User: The target is allophanate hydrolase from the Bacteroidota/Chlorobiota group.

Target sequence: MIKIVPSGDTIIILKDLKNLKSSTLTSYIEKLNFHEIEDIISLKNSVGVIFNPYKTTSNKLIKKFKSNISNKKFKNKKILKTWKIPICYDEEFGIDLNEISKNCKLDIAQIKNKHCSVTYEVDLVGFLPGFLYLGNLVKSLYTQRRDNPRTNIPKGSVGIAGNQTGIYNIESPGGWNIIGRTPIKLFDKLNNPPIYIKQGDKIIFEEITKEKFYSY

Starting minibinder: MRLSRRFRRILARLEYLFSGSRVMIYVREERVVDRDGGVYIRYRVVVFILDEDGNLVGTPSFTFLEKI

Modelled complex:
Amino acid sequence: MIKIVPSGDTIIILKDLKNLKSSTLTSYIEKLNFHEIEDIISLKNSVGVIFNPYKTTSNKLIKKFKSNISNKKFKNKKILKTWKIPICYDEEFGIDLNEISKNCKLDIAQIKNKHCSVTYEVDLVGFLPGFLYLGNLVKSLYTQRRDNPRTNIPKGSVGIAGNQTGIYNIESPGGWNIIGRTPIKLFDKLNNPPIYIKQGDKIIFEEITKEKFYSY
Amino acid sequence: MRLSRRFRRILARLEYLFSGSRVMIYVREERVVDRDGGVYIRYRVVVFILDEDGNLVGTPSFTFLEKI
Repeated sequence: MIKIVPSGDTIIILKDLKNLKSSTLTSYIEKLNFHEIEDIISLKNSVGVIFNPYKTTSNKLIKKFKSNISNKKFKNKKILKTWKIPICYDEEFGIDLNEISKNCKLDIAQIKNKHCSVTYEVDLVGFLPGFLYLGNLVKSLYTQRRDNPRTNIPKGSVGIAGNQTGIYNIESPGGWNIIGRTPIKLFDKLNNPPIYIKQGDKIIFEEITKEKFYSY
Repeated sequence: MRLSRRFRRILARLEYLFSGSRVMIYVREERVVDRDGGVYIRYRVVVFILDEDGNLVGTPSFTFLEKI
């Protein structure tokens, strides 16, 4: 049974989805077209709903969701997309590779191979869809966030933090350990939608040389 | 596309405050016009806090406006 709980003053969380994909639930909630909902956020195992507190309360919205969901049978959509993303791990781009190599007790070739060998799932399309949070980082690469975040990380930078890897689609501050960079543009505000990658999609990184990076 | 100076400071602060936590930061921006005709970008920020098993344990959130 899907649990629906308040989180703070303006968010409810739908969780305990079992075999239901969060993207399926998100699509269903979008179709309900409740005027009090301001945003719907797909997470790996839950859906967050931001509501307008001047139009409803969490308790009222939770009751409304329960009445709409209690008899609903959900079918997961058949296909999520797999994206092949070029990445260069040259030290010009992977500015934290030497520190990670020391801390993880792996040489750089091992780090690249371990990072590239996994098909990642998009856990969240994050800030300004300017960041992709990717799960399933192998445990041997787990690295704490930096104590002092950098003020400027170039767009395309690929990082690791905790059990996650991720892509900075725009230039931003950040505390992730940077292992490489992709030359492709995943975000363009002129597109509709501005980024086509969705929560639940798969990412495969394909290593390229520095020379290939600059030829894009 | 570049982030505004104010948003960059806020994001850097969030990264500092949550450096020891498993978090994912979601931001939505929306163009708004106030009753006097001023044009703003409204930023809604949600920090999704996860435990070590990947379960959601908190969603602190806030908004702020930036005049354009």

Model: All the structures and binding outcomes here are computer predictions, not measurements.

User: The first trial changes binder Ser21 to Val and Thr59 to Val. What happens?

Model: Expected binding is about the same, so the starting design remains the parent, the best design so far. Loop position 21 only grazes target Arg145 either way. Val59 loses threonine's hydroxyl but hydrogen-bonds to target Ser7 through its backbone and rests against Ile13.

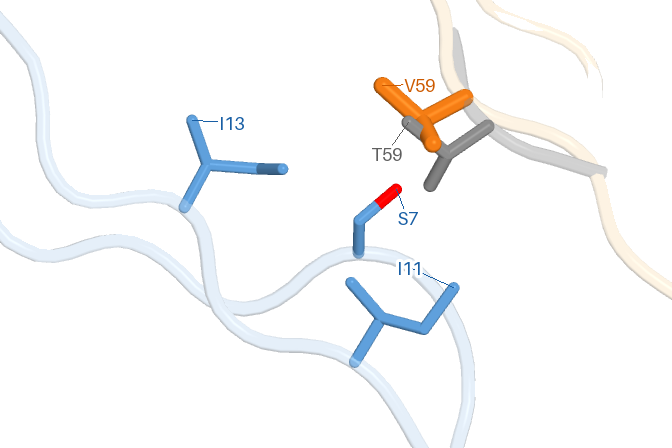
Thr59 to Val near target Ser7, Ile11 and Ile13, with the old side chain gray, the new one orange and target residues blue. Only one of the repeated predictions is pictured each time, with dashes for its possible hydrogen bonds; a bond that most other predictions lack is treated as absent in the text.

User: What about Tyr26 to Gln with Val27 to Asn, in the first strand?

Model: This is expected to be a much weaker binder and is dropped. Tyr26 had hydrogen-bonded to target Asp39 and lain against Ile41 and Leu124, while Val27 covered target Phe127 and Leu128. The mutant has no reliable docked position, probably because two polar amides serve these greasy surfaces poorly.

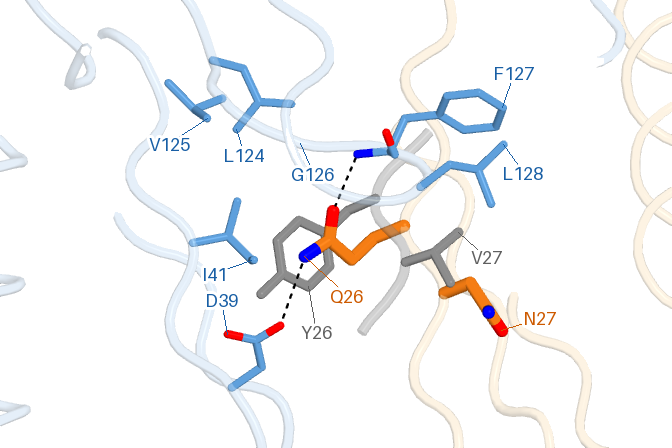
Tyr26 to Gln and Val27 to Asn, with target Asp39, Ile41, Leu124, Phe127 and Leu128.

User: And Glu15 to Ile with Glu29 to Leu?

Model: A weaker binder is expected, so the parent stays. On the helix, Glu15 made a salt bridge with target Arg145 and a hydrogen bond to the Gly175 backbone, and isoleucine can make neither. Position 29 loses its contact with target Leu128, and the whole binder shifts.

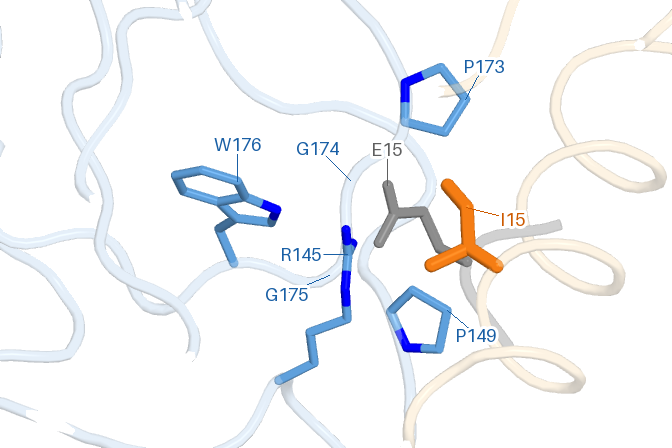
Glu15 to Ile, with target Arg145, Pro149, Pro173, Gly174 and Gly175.

User: How do Val27 to Met and Thr59 to Tyr fare?

Model: Predicted binding is essentially unchanged, and neither is kept. Met27 retains target Phe127 and the backbone bond to Leu128, but stops nestling against Leu128. Tyr59 spreads over target Val5, Ser7 and Ile13 and hydrogen-bonds to Lys15, while binder Leu56 leaves Ile13. Gains and losses may cancel.

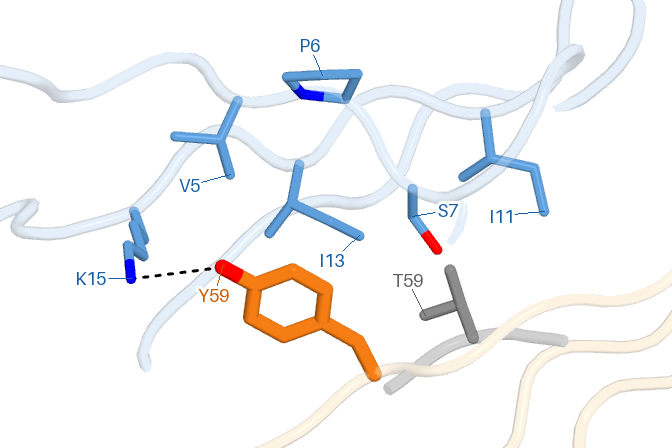
Thr59 to Tyr, with target Val5, Ser7, Ile13 and Lys15.

User: Next come Arg22 to Gln and Met24 to Gln, both in the first strand.

Model: The result is expected to be a stronger binder and becomes the parent. Gln24 keeps methionine's contacts with target Leu124 and Tyr133 and adds a hydrogen bond to Gln164. Gln22 only skims target Asn163, where arginine had rested. An amide plausibly suits this partly polar site, though the two mutations share the credit.

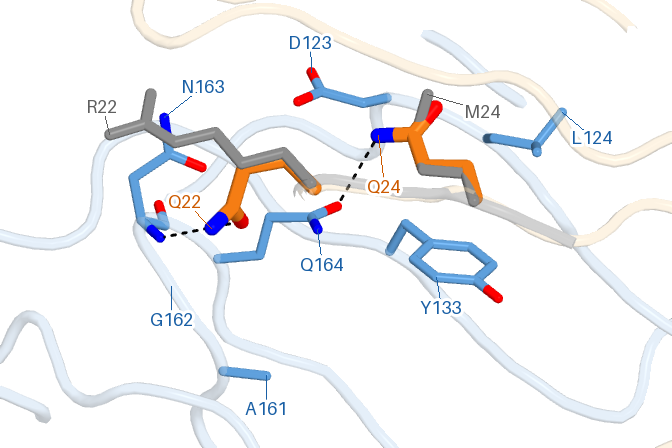
Met24 to Gln and Arg22 to Gln, with target Leu124, Tyr133, Asn163 and Gln164.

User: What follows from Ala12 to Leu, Gly20 to Lys and Val23 to Ile?

Model: Together they are expected to make a stronger binder, and all three carry forward. Leu12 reaches from the helix onto target Pro149, Thr151 and Pro173, a patch alanine hardly reached. Lys20 gives a previously unengaged loop position a salt bridge to target Asp147. Ile23 turns glancing contacts into packing on target Arg145 and backbone hydrogen bonds to Arg145 and Gln164. Any of these could contribute.

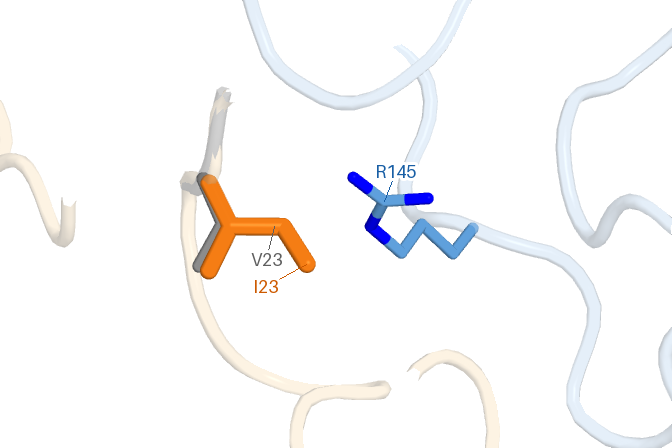
Val23 to Ile beside target Arg145.

User: What about Leu11 to Trp with Gln24 to Leu?

Model: That design is expected to bind much more weakly and is set aside. In the helix, Trp11 hydrogen-bonds to the target Pro173 backbone but gives up leucine's contact with Phe127. Leu24 cannot hydrogen-bond to target Gln164. Binder Ile23 and Ile25 also lose backbone bonds to the target, suggesting that the strand is unseated.

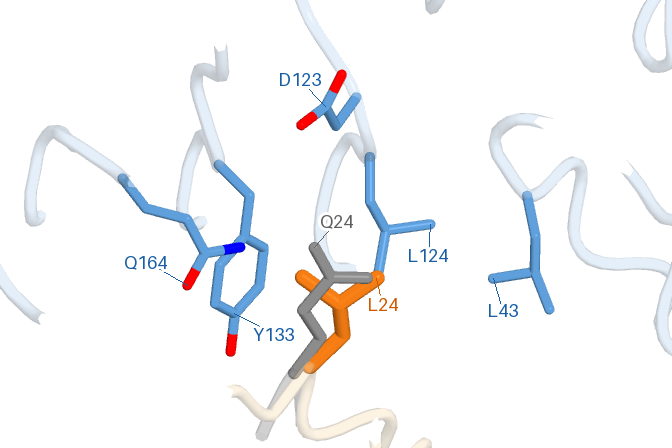
Gln24 to Leu, with target Leu124, Tyr133 and Gln164.

User: And Leu11 to Phe with Gln24 to Tyr?

Model: Here too a much weaker binder is expected, and the parent stands. Phe11 trades target Phe127 for Leu128. Tyr24 reaches target Leu43 but loses the Gln164 bond, and binder Ile25 comes away from Phe127. The rings may be too bulky for the strand to lie close.

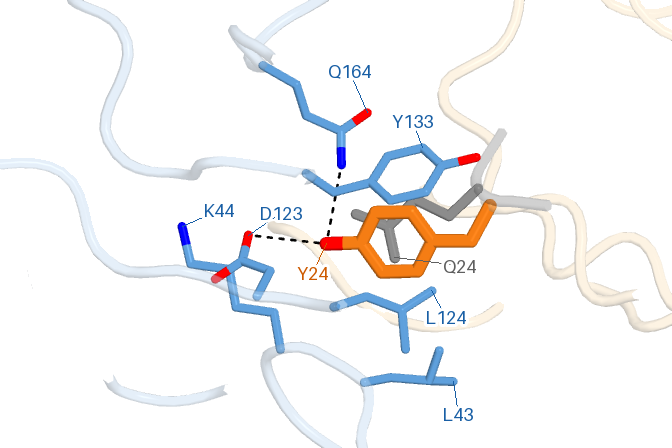
Gln24 to Tyr, with target Leu43, Leu124, Tyr133 and Gln164.

User: What if Gln24 to Leu comes with Met1 to Arg?

Model: The pair is expected to give a weaker binder and is not kept. Arg1 abandons methionine's nonpolar contacts with target Pro129 and Phe187. Leu24 again lacks the Gln164 bond, and binder Ile25 again loses its backbone bond to target Phe127. That recurrence, with Leu11 unmutated, points toward position 24.

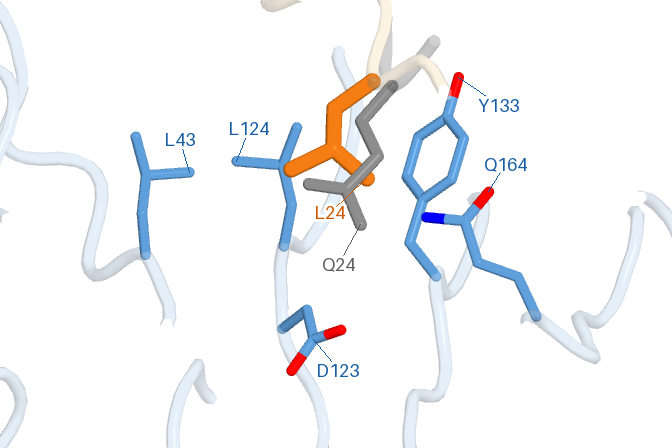
Gln24 to Leu, with target Leu43, Leu124, Tyr133 and Gln164.

User: How about Arg8 to Tyr with Ile25 to Phe?

Model: Expected binding is weaker, so both are discarded. On the helix, Tyr8 preserves arginine's hydrogen bonds to target Thr151 and Asn152 and adds packing. Phe25 keeps its backbone bonds but no longer sits snugly on target Phe127, and binder Tyr26 loses target Leu124. Poorer strand packing may outweigh the helix's gains.

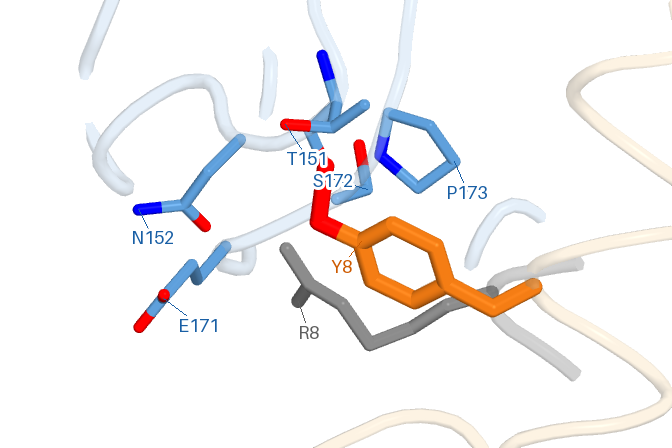
Arg8 to Tyr, with target Thr151, Asn152, Ser172 and Pro173.

User: What do Leu3 to Tyr, Gln24 to Arg and Arg28 to His do?

Model: They are expected to produce a much weaker binder, leaving the parent in place. Tyr3 extends its loop's contacts to target Leu128 and Pro129. Arg24 keeps the bond to target Gln164 and adds a salt bridge with Asp123. However, His28 loses arginine's salt bridge to target Asp39, and the Ile25 and Tyr26 hydrogen bonds to target Phe127 and Asp39 disappear. The new contacts apparently cannot make up for a loosened strand.

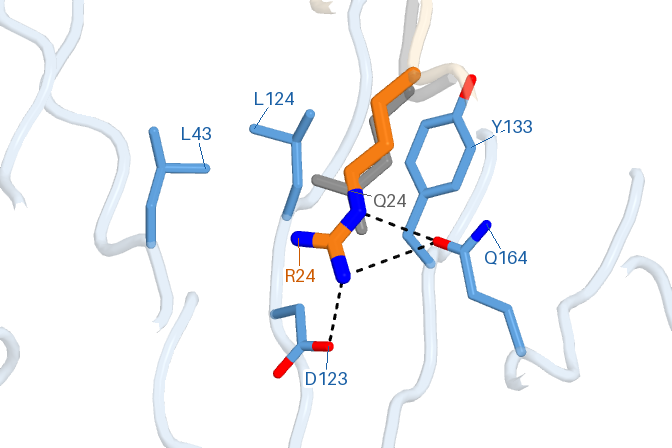
Gln24 to Arg, with target Asp123, Leu124, Tyr133 and Gln164.

User: And Ser19 to Arg with Tyr43 to Phe?

Model: This one is expected to be a stronger binder and takes over as parent. Loop residue Ser19 only brushed target Arg145, whereas the longer, positive Arg19 lies against Asp147 and forms a salt bridge with it. Binder Ser21 gains a backbone bond to target Arg145. Phe43, in the second strand, just reaches target Leu128, so the loop seems the likelier source of the gain.

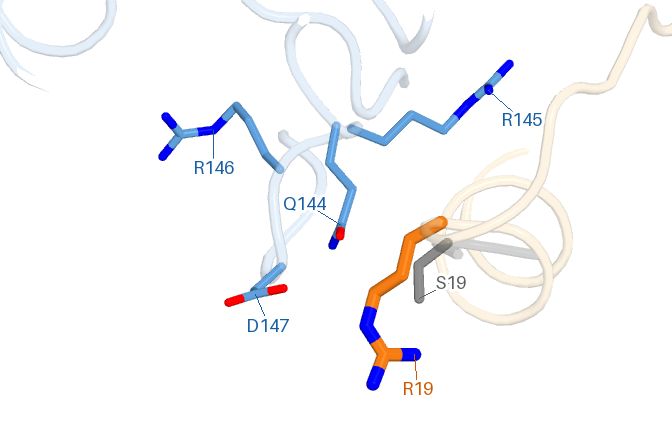
Ser19 to Arg, with target Gln144, Arg145, Arg146 and Asp147.

User: What happens with Arg19 to Ala, Gln22 to Ser and Gln24 to Met?

Model: A much weaker binder is expected, and none is retained. Ala19 bonds to the backbone of target Arg145 but forfeits the Asp147 salt bridge. Ser22 still hydrogen-bonds to target Asn163, while Met24 keeps its packing without the Gln164 bond. Binder Tyr26 and Arg28 also lose packing on target Ile41 and Asp39, so the cause may be shared.

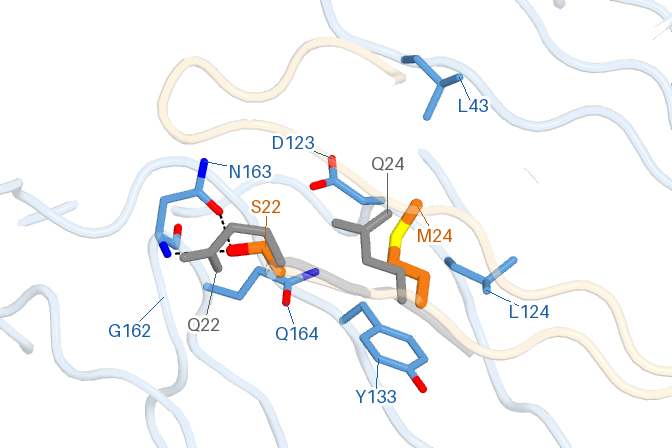
Gln24 to Met and Gln22 to Ser, with target Leu124, Tyr133, Asn163 and Gln164.

User: How do Arg19 to Ser and Gln24 to Lys compare with the parent?

Model: They are expected to make a much weaker binder, so the parent holds. Ser19 loses the salt bridge to target Asp147, although binder Lys20 picks one up. Lys24 pairs with target Asp123 and still bonds to Gln164, but binder Ser21 loses its backbone bond to target Arg145. As with Arg24, reaching Gln164 is not enough, so glutamine's size and neutrality may matter too.

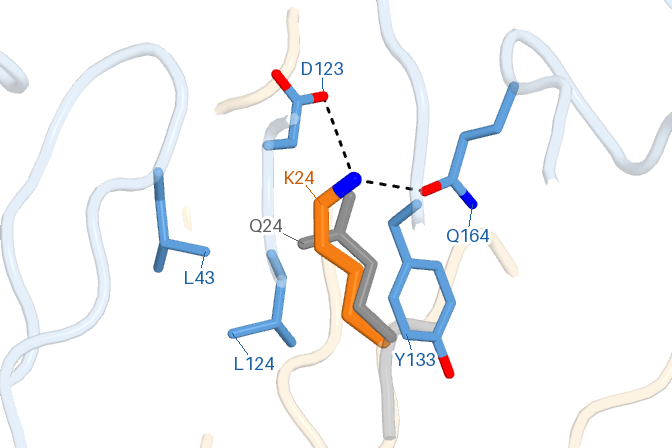
Gln24 to Lys, with target Asp123, Leu124, Tyr133 and Gln164.

User: What about Ser21 to Asn with Ile25 to Asp?

Model: Predicted binding is far weaker, and both are rejected. Asn21 loses the backbone bond to target Arg145. Ile25 had lain against target Phe127 and made backbone bonds to it and Tyr133, while Asp25 scarcely meets either. A carboxylate is probably costly to bury against these aromatic rings.

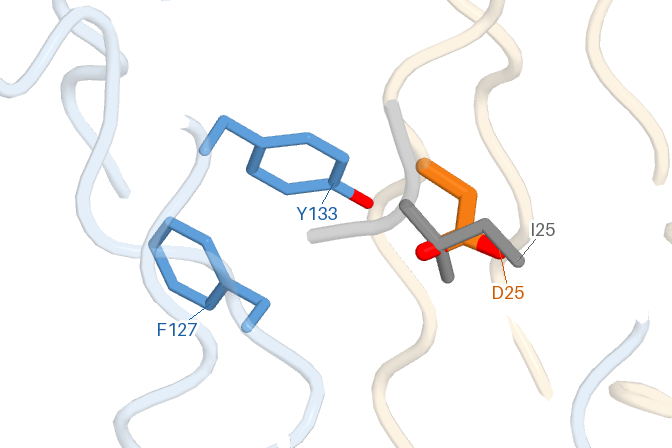
Ile25 to Asp, with target Phe127 and Tyr133.

User: And Lys20 to Leu, Glu29 to Ala and Leu56 to Glu?

Model: This combination is expected to be a weaker binder and is not adopted. Leu20 leans on target Gln144 as lysine did, but the short Ala29 largely loses Leu128. In its loop, Glu56 leaves target Ile13 for Leu43 and a hydrogen bond to Ser46, and binder Phe48 loses target Leu124. Reduced nonpolar packing is a plausible cause.

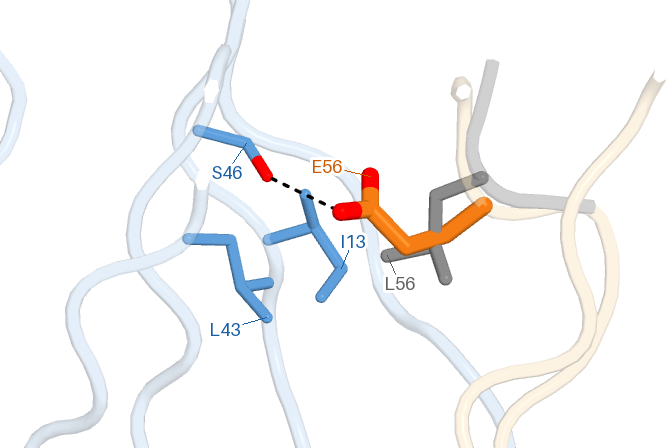
Leu56 to Glu, with target Ile13, Leu43 and Ser46.

User: What comes of Tyr16 to Trp with Phe43 to Tyr?

Model: No real change in binding is expected, so the parent remains. Either ring at helix position 16 rests on target Pro149, and Tyr43 gives up only a faint contact with target Leu128. This supports Arg19 as the main source of the earlier gain.

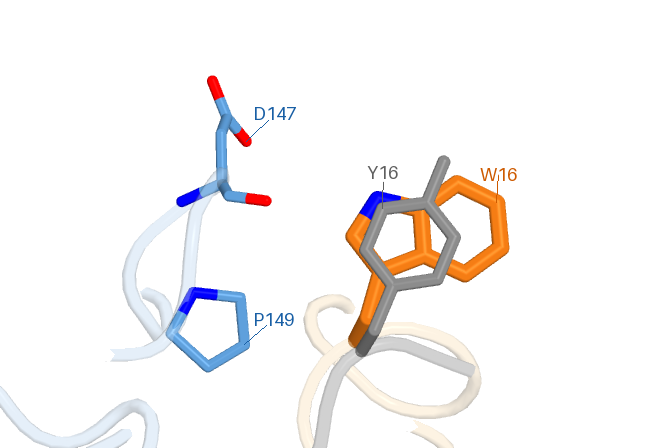
Tyr16 to Trp, with target Asp147 and Pro149.

User: And Arg19 to Leu with Gln22 to Leu?

Model: The design is expected to bind about as well as the parent, which stays. Leu19 cannot form the salt bridge, but still lies against target Asp147 and adds a backbone bond to Arg145. Leu22 exchanges contacts with target Gly162 and Asn163 for Gln164. Covering Asp147 may therefore matter as much as pairing with its charge.

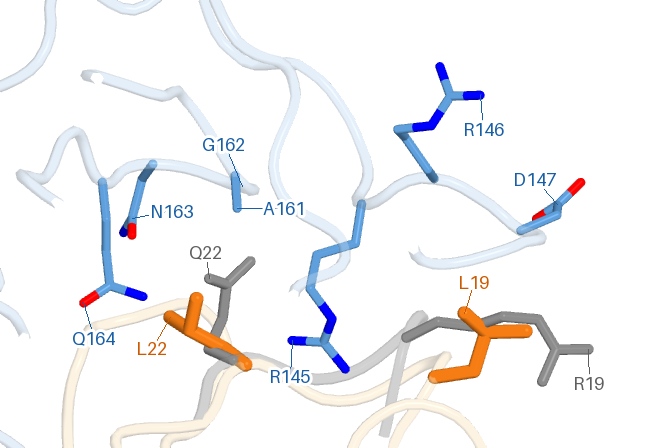
Gln22 to Leu and Arg19 to Leu, with target Arg145, Asp147, Gly162, Asn163 and Gln164.

User: Which design is best overall?

Model: It is the parent carrying Ala12 to Leu, Ser19 to Arg, Gly20 to Lys, Arg22 to Gln, Val23 to Ile, Met24 to Gln and Tyr43 to Phe. It is expected to be a much stronger binder than the starting design.

Final sequence: MRLSRRFRRILLRLEYLFRKSQIQIYVREERVVDRDGGVYIRFRVVVFILDEDGNLVGTPSFTFLEKI

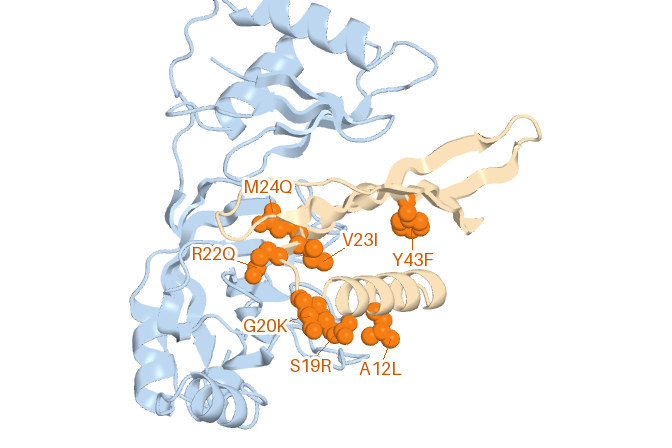
The final complex, with the target pale blue, the binder pale orange and side chains that differ from the start as orange spheres.

User: What does this target want from a binder?

Model: The predictions favor a closely seated first strand, with Ile23 on target Arg145, nonpolar Ile25 and Val27 on target Phe127 and Leu128, and Tyr26 and Arg28 engaging target Asp39. At binder position 24 they favor glutamine, which combines packing with a hydrogen bond to target Gln164. Every replacement comes with weaker predicted binding, though none is tried alone.

On the helix, they favor leucines at 11 and 12 against target Phe127 and the nearby prolines, and an acidic Glu15 facing target Arg145. Binder position 19 seems to need a side chain long enough to cover target Asp147, such as arginine or leucine. Positions 16, 22, 43 and 59 appear more tolerant.

The predictions argue against polar replacements at binder positions 25 and 27, aromatic rings at 11, 24 and 25, and extra contacts gained at the expense of the strand's backbone hydrogen bonds.